The target is a bacterial acylphosphatase.

Target sequence: MVRRVSAYYSGMVQGVGFRFTAESIAGDLGVRGWVKNLRDGRVEIVAEAEEGALKDFLGRIEQSLSRYIRDADVKWQEPTGEFSEFRIAF

Starting nanobody binder, numbered sequentially rather than by an antibody scheme: QVQLVESGGGLVQAGGSLRLSCAASGSVSSIGFVGWYRQAPGKERELVAAIVILDGFTYYADSVKGRFTISRDNAKNTVYLQMNSLKPEDTAVYYCAAELFYDTSDYWGQGTQVTVSS

Here is the predicted structure of the unmutated complex.
Amino acid sequence: MVRRVSAYYSGMVQGVGFRFTAESIAGDLGVRGWVKNLRDGRVEIVAEAEEGALKDFLGRIEQSLSRYIRDADVKWQEPTGEFSEFRIAF
Amino acid sequence: QVQLVESGGGLVQAGGSLRLSCAASGSVSSIGFVGWYRQAPGKERELVAAIVILDGFTYYADSVKGRFTISRDNAKNTVYLQMNSLKPEDTAVYYCAAELFYDTSDYWGQGTQVTVSS
């Protein structure tokens, strides 16, 4: 079952390769969407994939980047089907 | 603003070694992360190794673990990728990329070709 997540990460999350790490994990798992550094210092992810792949994606982000993440605000949503790839957005 | 210049690519026989350099100039004190990517013809680019400048944490793709080592020389503002035991499948253009603190952009070098012959 395809699902969608919208996530905001706070902490020392910019300048540590968050976007590049998320892109690499998404490529490994077939996750589509984007990751973006926000002007307020947070990182935003919007992603769609099968539910199991999305859970694995979020888990690997936490495992890889937990030392930099102070808080994560993750919301599950209805998928839109709008994404054909995972990209770093600006 | 940061400029990145890769060097050290070339042609090498399988089993050989190369060391790539990523020299940074400009606002180098703001660099927080440097990664090495590669892209072979007809394939998507792939992150192969990276270092977080703040704490020295390193990442390696499974395909290069034990063979490649990323390191840095703060005095020269240069990040190195030591590539040992090279295989034909390592053939690619290698790019370095940097992320700066509190900058929503990323920065890329122009790439250096690595060709591994059998």

All structures and binding effects described here are computed predictions, and none is an experimental measurement.

## Trial 1

In the binder's CDR3, Tyr102 grazes target Gln14, and Ser105 grazes target Arg19 and Phe90. Do p.Tyr102Glu and p.Ser105Gln make the binder stick better?

No, predicted binding stays roughly where it was. Neither new residue holds a lasting contact, which suggests that these side chains contribute little. The starting sequence remains the working design.

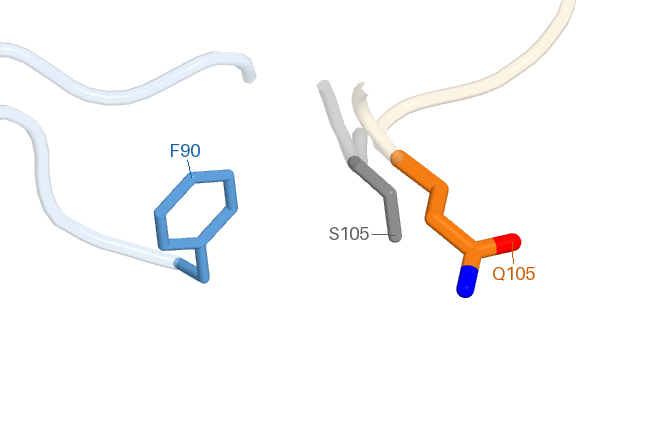
Binder p.Ser105Gln beside target Phe90, with the old side chain gray, the new one orange and the target blue. Dashes in these pictures mark polar contacts in a single prediction; the description keeps to bonds found in a majority of the models.

## Trial 2

Binder Glu99, in CDR3, forms a salt bridge with target Arg19, rests on Gly15, and hydrogen-bonds to Asn37 and the backbone of Gly15 and Gly17. What happens when the binder carries p.Glu99Gln?

Predicted binding deteriorates sharply, and the binder has no reliable placement. Glutamine is similar in size but neutral, so the negative charge is probably what suits target Arg19 and the neighbouring backbone amides.

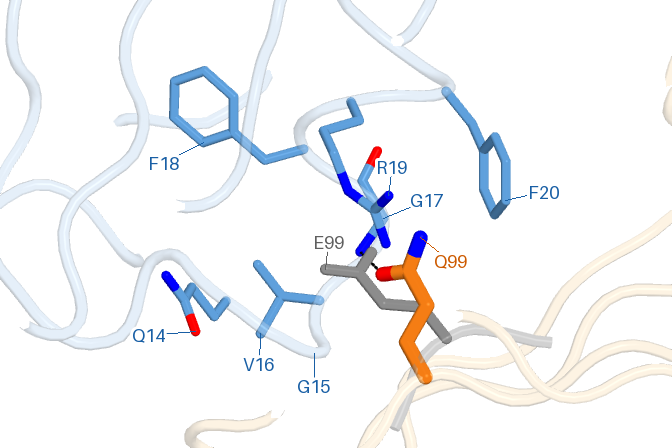
Binder p.Glu99Gln with the target stretch from Gln14 to Phe20.

## Trial 3

Binder Phe57, in CDR2, lies against target Arg67, while binder Glu99 holds target Gly15, Gly17, Arg19 and Asn37. What verdict describes the predicted consequence of p.Phe57Ala with p.Glu99Asp?

Improvement. It is large, and both substitutions enter the working design. Asp99 keeps the salt bridge and backbone bonds, gives up the bond to target Asn37, and nestles against target Gly15, Gly17 and Phe20. Ala57 only brushes target Arg67 and Tyr68.

Elsewhere, binder Asp55 gains a salt bridge to target Arg67, and binder Asp103 and Thr104 gain backbone hydrogen bonds to target Asn37 and Arg19, respectively. Binder Val52 eases off target Tyr68, and binder Asp106 loses its bridge to target Arg19. The shorter acid may draw CDR3 closer, and removing the ring may free Arg67, but neither substitution can be credited alone.

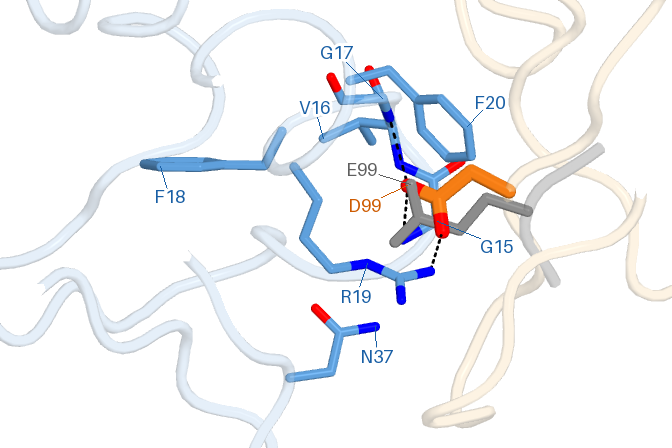
Binder p.Glu99Asp with target Gly15 to Phe20 and Asn37.

## Trial 4

Binder Val52, in CDR2, now lightly touches target Val16 and Tyr68. Would p.Val52Phe tighten or loosen the grip?

Loosen it greatly, the prediction says. The ring only skims target Val16, Thr21, Leu65, Arg67 and Tyr68. Binder Gly32 gains a backbone hydrogen bond with target Gly15, but binder Asp55 loses its bond to target Tyr68. The extra bulk seems to disturb its neighbours without finding a snug fit.

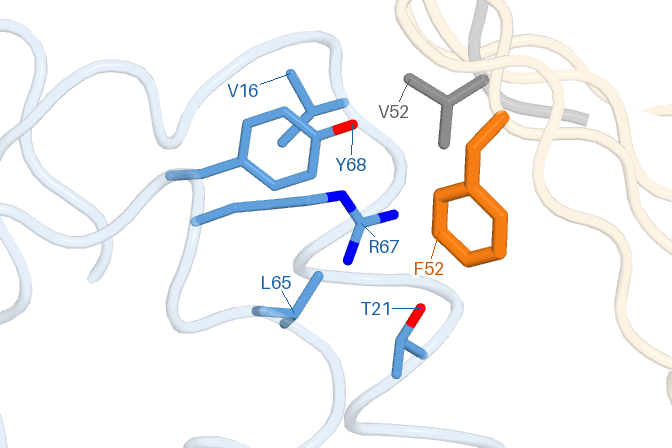
Binder p.Val52Phe among target Val16, Thr21, Leu65, Arg67 and Tyr68.

## Trial 5

In CDR3, binder Ser105 makes a backbone hydrogen bond to target Arg19, and binder Asp106 rests on target Phe20 and Phe90. In what direction, if any, would p.Ser105Leu and p.Asp106Tyr move binding?

Downward, as modelled. Leu105 keeps the backbone bond and meets target Phe90, while Tyr106 covers target Phe20, Ile88 and Phe90. However, binder Asp99 loses its hydrogen bond to target Gly15, which may cost more than the added hydrophobic contact returns.

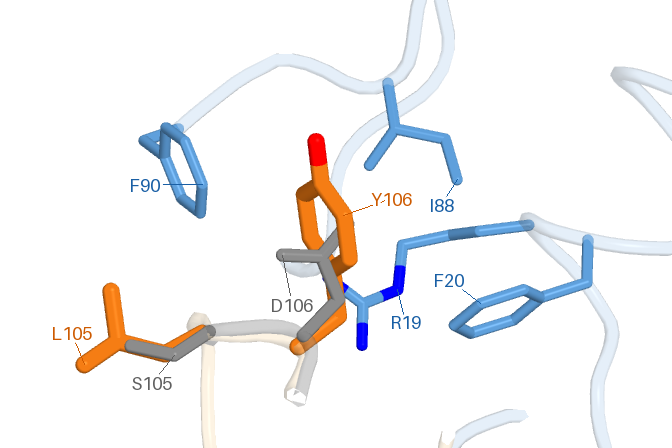
Binder p.Ser105Leu and p.Asp106Tyr with target Arg19, Phe20, Ile88 and Phe90.

## Trial 6

Binder Phe33, in CDR1, bonds backbone to backbone with target Gly15 and presses against Val16, Gly17 and Phe20. Binder Tyr102 grazes target Gln14. Do p.Phe33Ile and p.Tyr102Lys make the binder stick better?

No, they make predicted binding much worse, and no dependable complex emerges. Loss of the Phe33 ring is the likelier cause, since position 102 tolerates a different substitution in trial 1.

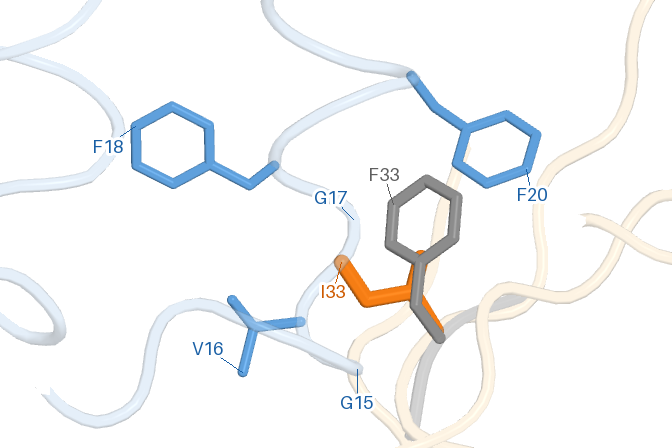
Binder p.Phe33Ile, laid onto the working design's pose, with target Gly15 to Phe18 and Phe20.

## Trial 7

Binder Thr104, in CDR3, touches target Asn37 and makes a backbone hydrogen bond to target Arg19. What happens to binding with p.Thr104Leu?

It is predicted to improve, and Leu104 joins the working design. The backbone bond survives, and the side chain spans target Asn37, Leu38 and Arg39. Leucine's longer nonpolar reach probably buries surface that threonine leaves exposed.

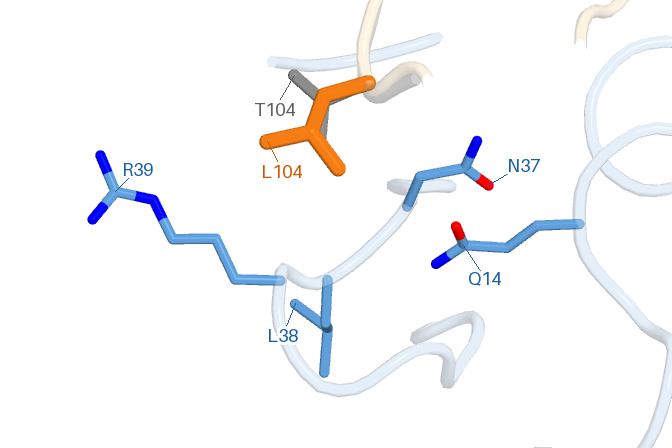
Binder p.Thr104Leu with target Gln14, Asn37, Leu38 and Arg39.

## Trial 8

Binder Asp99 engages target Gly15, Gly17, Arg19 and Phe20, while its CDR3 neighbour Leu100 just reaches target Gly15. What is the expected effect of p.Asp99Asn with p.Leu100Ile?

Decline. The drop is steep, and the binder's position becomes uncertain. Ile100 may contribute, but the result echoes trial 2, where an amide also replaces the acid facing target Arg19.

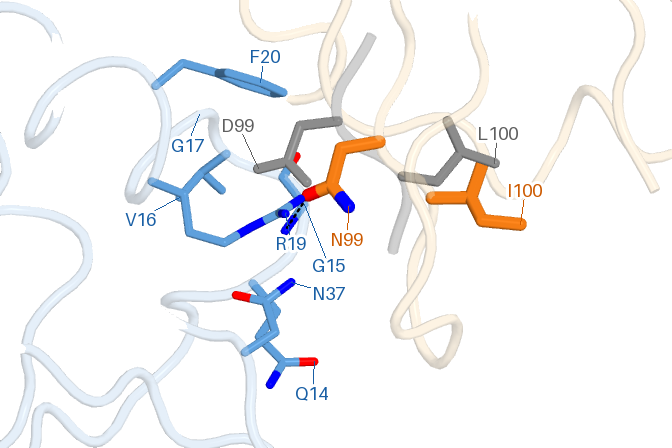
Binder p.Asp99Asn and p.Leu100Ile with target Gln14 to Gly17, Arg19, Phe20 and Asn37.

## Trial 9

Binder Asp55, in CDR2, pairs with target Arg67 and hydrogen-bonds to Tyr68. Binder Phe101, in CDR3, lies over target Gly15. Would p.Asp55Ala and p.Phe101Leu tighten or loosen the grip?

They loosen the modelled grip severely, leaving no trustworthy arrangement. Alanine cannot make either polar interaction, and leucine lacks a flat face to lay on glycine. Either loss could be responsible, or both.

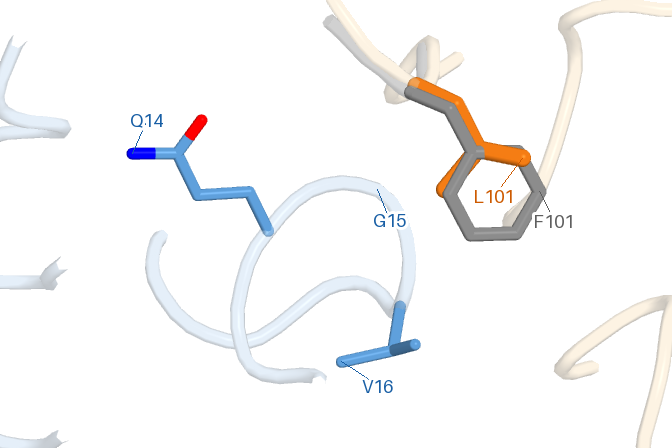
Binder p.Phe101Leu with target Gln14, Gly15 and Val16.

## Trial 10

Binder Gly32, in CDR1, brushes target Gly15 and Val16, and binder Asp106 contacts target Phe20 and Phe90. Which way, if any, would p.Gly32Ala and p.Asp106Arg move binding?

Far downward in the prediction, with no settled binding mode. Arginine could be repelled by target Arg19, and a methyl group at binder position 32 could crowd the target loop. This trial cannot separate the two.

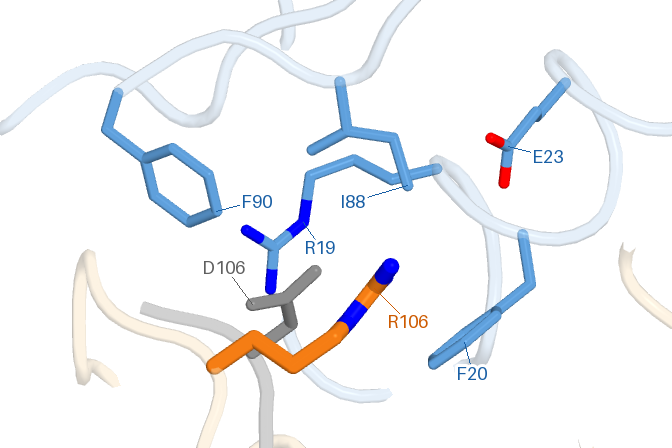
Binder p.Asp106Arg with target Arg19, Phe20, Glu23, Ile88 and Phe90.

## Trial 11

Binder Ala57 skims target Arg67 and Tyr68, and binder Leu104 covers target Asn37, Leu38 and Arg39. Does the binder stick better with p.Ala57Gly and p.Leu104Ile?

No, computed binding is worse. Gly57 grazes only target Arg67, and Ile104 keeps its other contacts but loses its hold on target Leu38. Branching nearer the backbone may fit this patch less well, and glycine may make CDR2 too flexible.

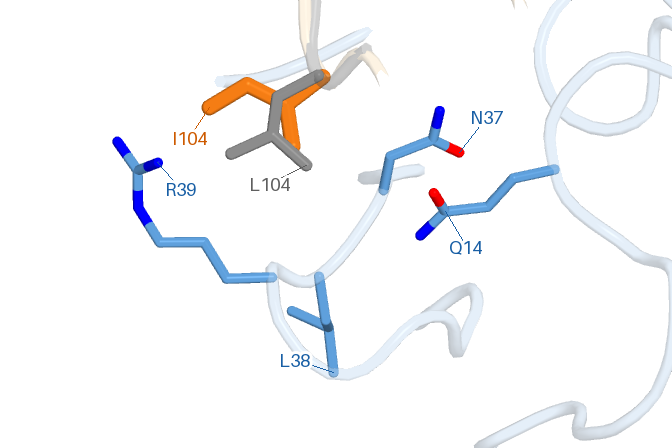
Binder p.Leu104Ile with target Gln14, Asn37, Leu38 and Arg39.

## Trial 12

Binder Ala57 again sits lightly by target Arg67 and Tyr68, with binder Leu104 across target Asn37 to Arg39. What happens with p.Ala57Phe and p.Leu104Val?

Binding is expected to deteriorate greatly. Phe57 returns to target Arg67, binder Asp55 loses its salt bridge there, and Val104 falls short of target Leu38, although binder Val52 gains contact with target Val16. Together with trial 3, this suggests that the ring competes with Asp55 for the arginine, though valine may share the blame.

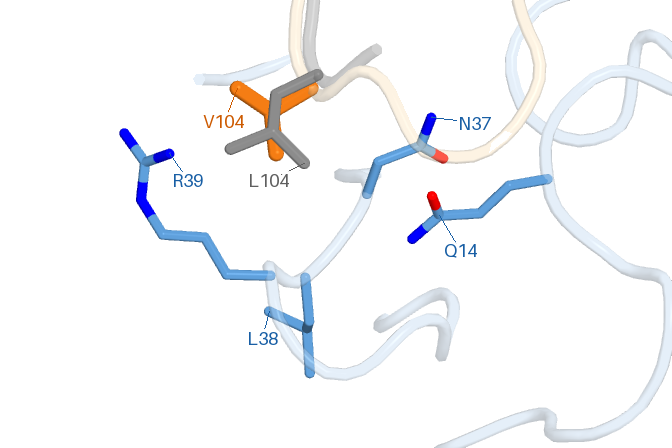
Binder p.Leu104Val with target Gln14, Asn37, Leu38 and Arg39.

## Trial 13

Binder Val52 now leans on target Tyr68, and binder Leu100 grazes target Gly15. Which word sums up the prediction for p.Val52Met with p.Leu100Tyr?

Decline. It is severe, and no reliable structure is available to explain it. Crowding at position 52 would agree with trial 4, but both side chains grow here.

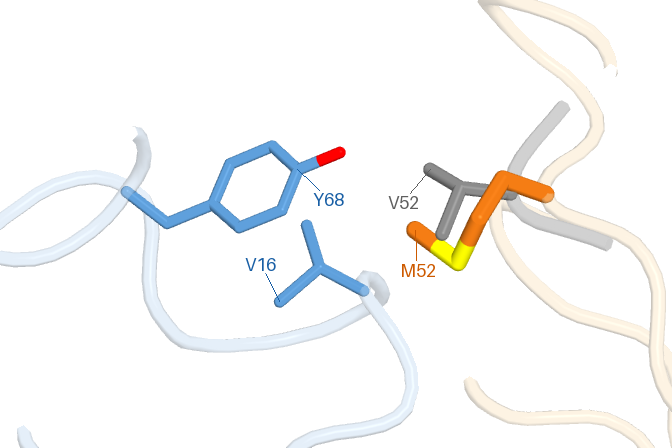
Binder p.Val52Met with target Val16 and Tyr68.

## Trial 14

Binder Phe33 meets target Gly15 to Gly17 and Phe20, and binder Val52 meets target Tyr68. Would p.Phe33Gly and p.Val52Ile tighten or loosen the grip?

Loosen it drastically, by prediction, with no clear docking position. Glycine can still form a backbone bond, so the missing ring or added flexibility is a plausible cause. The larger Ile52 may also matter.

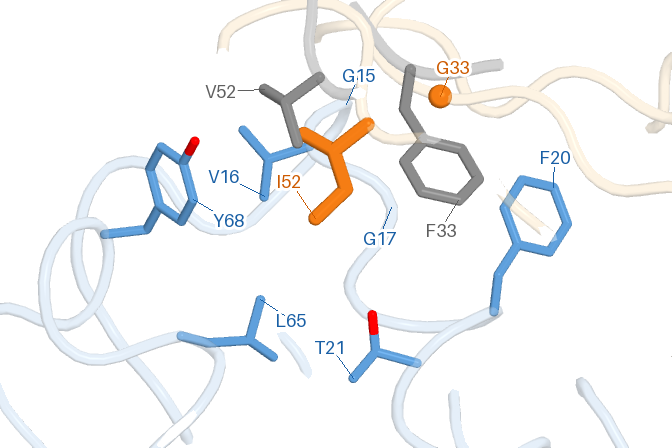
Binder p.Phe33Gly and p.Val52Ile with target Gly15 to Gly17, Phe20, Thr21, Leu65 and Tyr68.

## Trial 15

Binder Asp99 bonds to target Gly15, Gly17 and Arg19, while binder Asp106 lies against target Phe20 and Phe90. In what direction, if any, do p.Asp99Ala and p.Asp106Phe take binding?

Steeply downward, as computed, and the complex is poorly defined. Alanine cannot make the acid's bonds, and an extra ring near the target's aromatic patch apparently does not compensate.

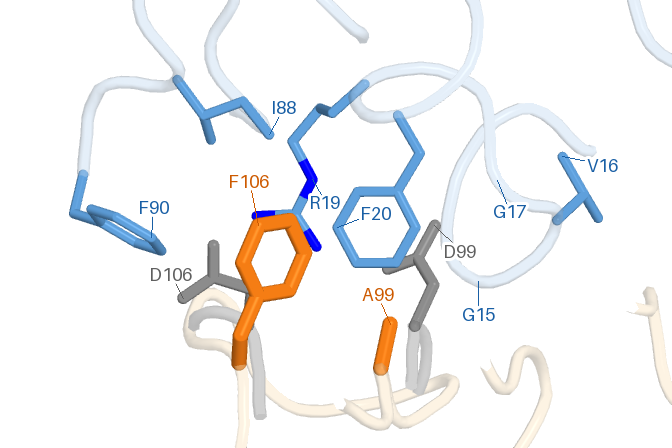
Binder p.Asp99Ala and p.Asp106Phe with target Gly15 to Gly17, Arg19, Phe20, Ile88 and Phe90.

## Trial 16

Binder Asp99 pairs with target Arg19, and binder Leu104 spans target Asn37 to Arg39. Do p.Asp99Arg and p.Leu104Met help the binder stick?

No, predicted binding is far worse, without a credible placement. A long, positive side chain facing target Arg19 probably brings both crowding and repulsion, obscuring any effect of methionine.

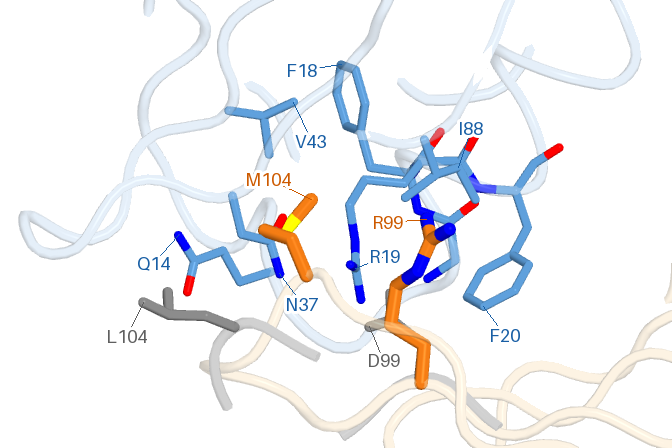
Binder p.Asp99Arg and p.Leu104Met, laid onto the working design's pose, with target residues including Gly17 to Phe20 and Asn37.

## Trial 17

Binder Leu100 makes only glancing contact with target Gly15. What happens to binding with p.Leu100Lys?

It deteriorates in the prediction. Lys100 brushes target Gln14 and Gly15, and binder Phe101 gains contact with target Met12. These contacts do not explain the decline.

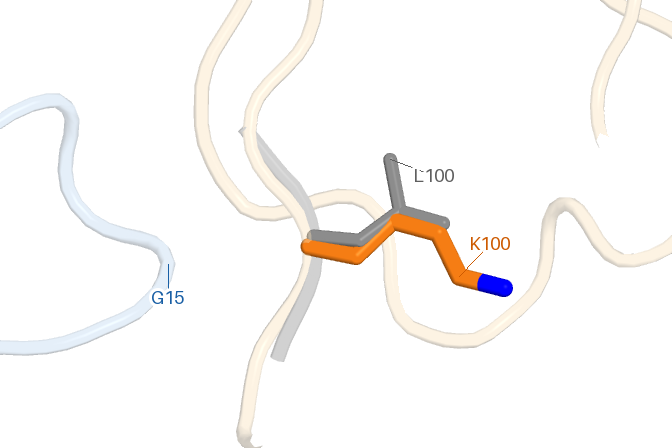
Binder p.Leu100Lys beside target Gly15.

## Trial 18

In CDR2, binder Ile53 has no persistent target contact, and binder Tyr59 just reaches target Ser24. What is predicted for p.Ile53Leu with p.Tyr59Ser?

Improvement. Both substitutions pass into the working design. Neither new residue holds on to the target, but binder Val52 now settles against target Val16. An indirect adjustment of CDR2 is possible, although the contacts give no firm explanation and neither substitution is tested alone.

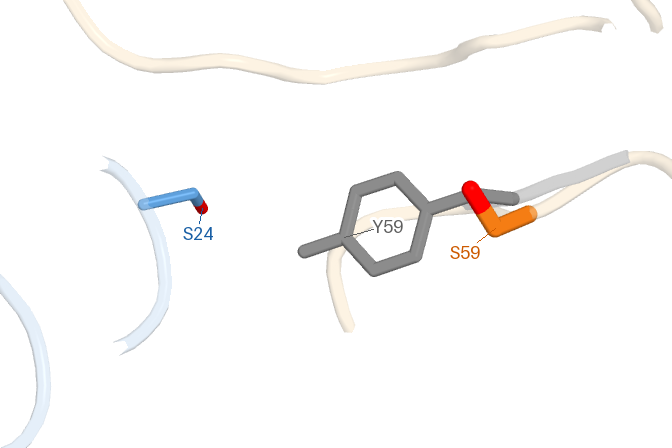
Binder p.Tyr59Ser beside target Ser24.

## Trial 19

Binder Leu54, in CDR2, grazes target Met12, and binder Leu104 covers target Asn37, Leu38 and Arg39. Would p.Leu54Phe and p.Leu104Thr tighten or loosen the grip?

Loosen it, as modelled. Phe54 rests against target Met12 and Tyr68. Thr104 keeps target Asn37, Arg39 and the backbone bond to Arg19, but gives up Leu38. Undoing the gain of trial 7 probably accounts for some of the decline, and the effect of Phe54 itself is unresolved.

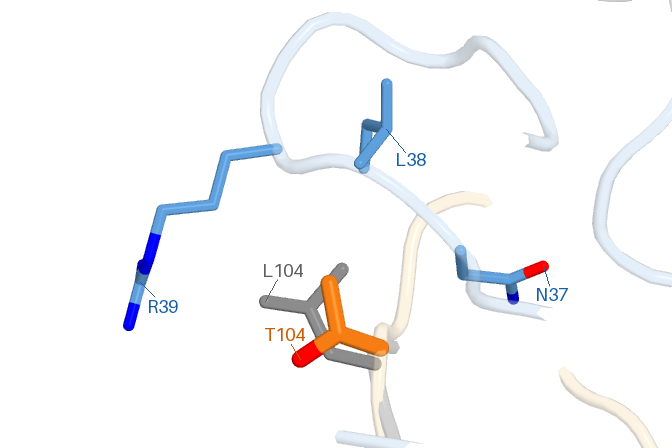
Binder p.Leu104Thr with target Asn37, Leu38 and Arg39.

## The resulting design

The best design overall carries p.Ile53Leu, p.Phe57Ala, p.Tyr59Ser, p.Glu99Asp and p.Thr104Leu. It is predicted to bind far better than the starting nanobody, with a confidently modelled interface.

Final sequence: QVQLVESGGGLVQAGGSLRLSCAASGSVSSIGFVGWYRQAPGKERELVAAIVLLDGATSYADSVKGRFTISRDNAKNTVYLQMNSLKPEDTAVYYCAADLFYDLSDYWGQGTQVTVSS

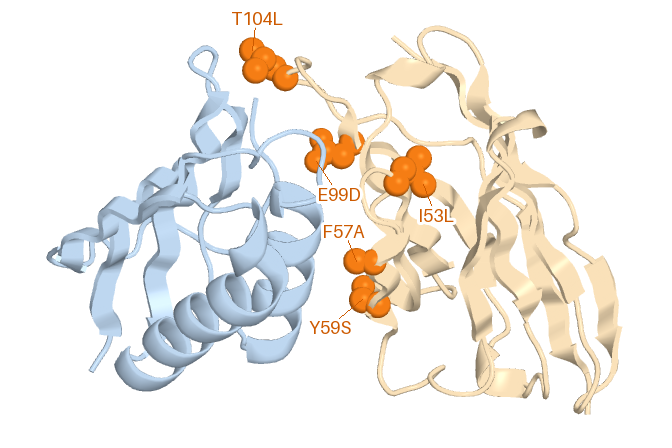
The whole final complex, with the target pale blue, the binder pale orange and the side chains that differ from the start as orange spheres.

## What this target wants

Above all, the predictions favor an acid at binder position 99, facing target Arg19 and the backbone of Gly15 to Gly17. The best design uses aspartate, and every variant without an acid there fares far worse. Around it, binder Phe33 and Phe101 lay aromatic rings on the same target loop, while binder Tyr37, Ala97, Asp106 and Trp108 surround target Phe20.

On one flank, the predictions favor leucine at binder position 104, reaching target Leu38. On the other, they favor a compact Val52, an acidic Asp55 and a small Ala57 in the binder, near target Arg67 and Tyr68. Binder Leu53 and Ser59 help as a pair, for unclear reasons.

The predictions argue against neutralizing binder position 99, adding bulk at 52 or placing lysine at 100. Less certainly, because the evidence comes from paired substitutions, they disfavor removing the rings at 33 and 101, losing the acid at 55, restoring the ring at 57, or putting an aromatic or positive residue at 106. Added hydrophobic contact does not appear to pay when it disturbs the hydrogen bonds and salt bridges already in place.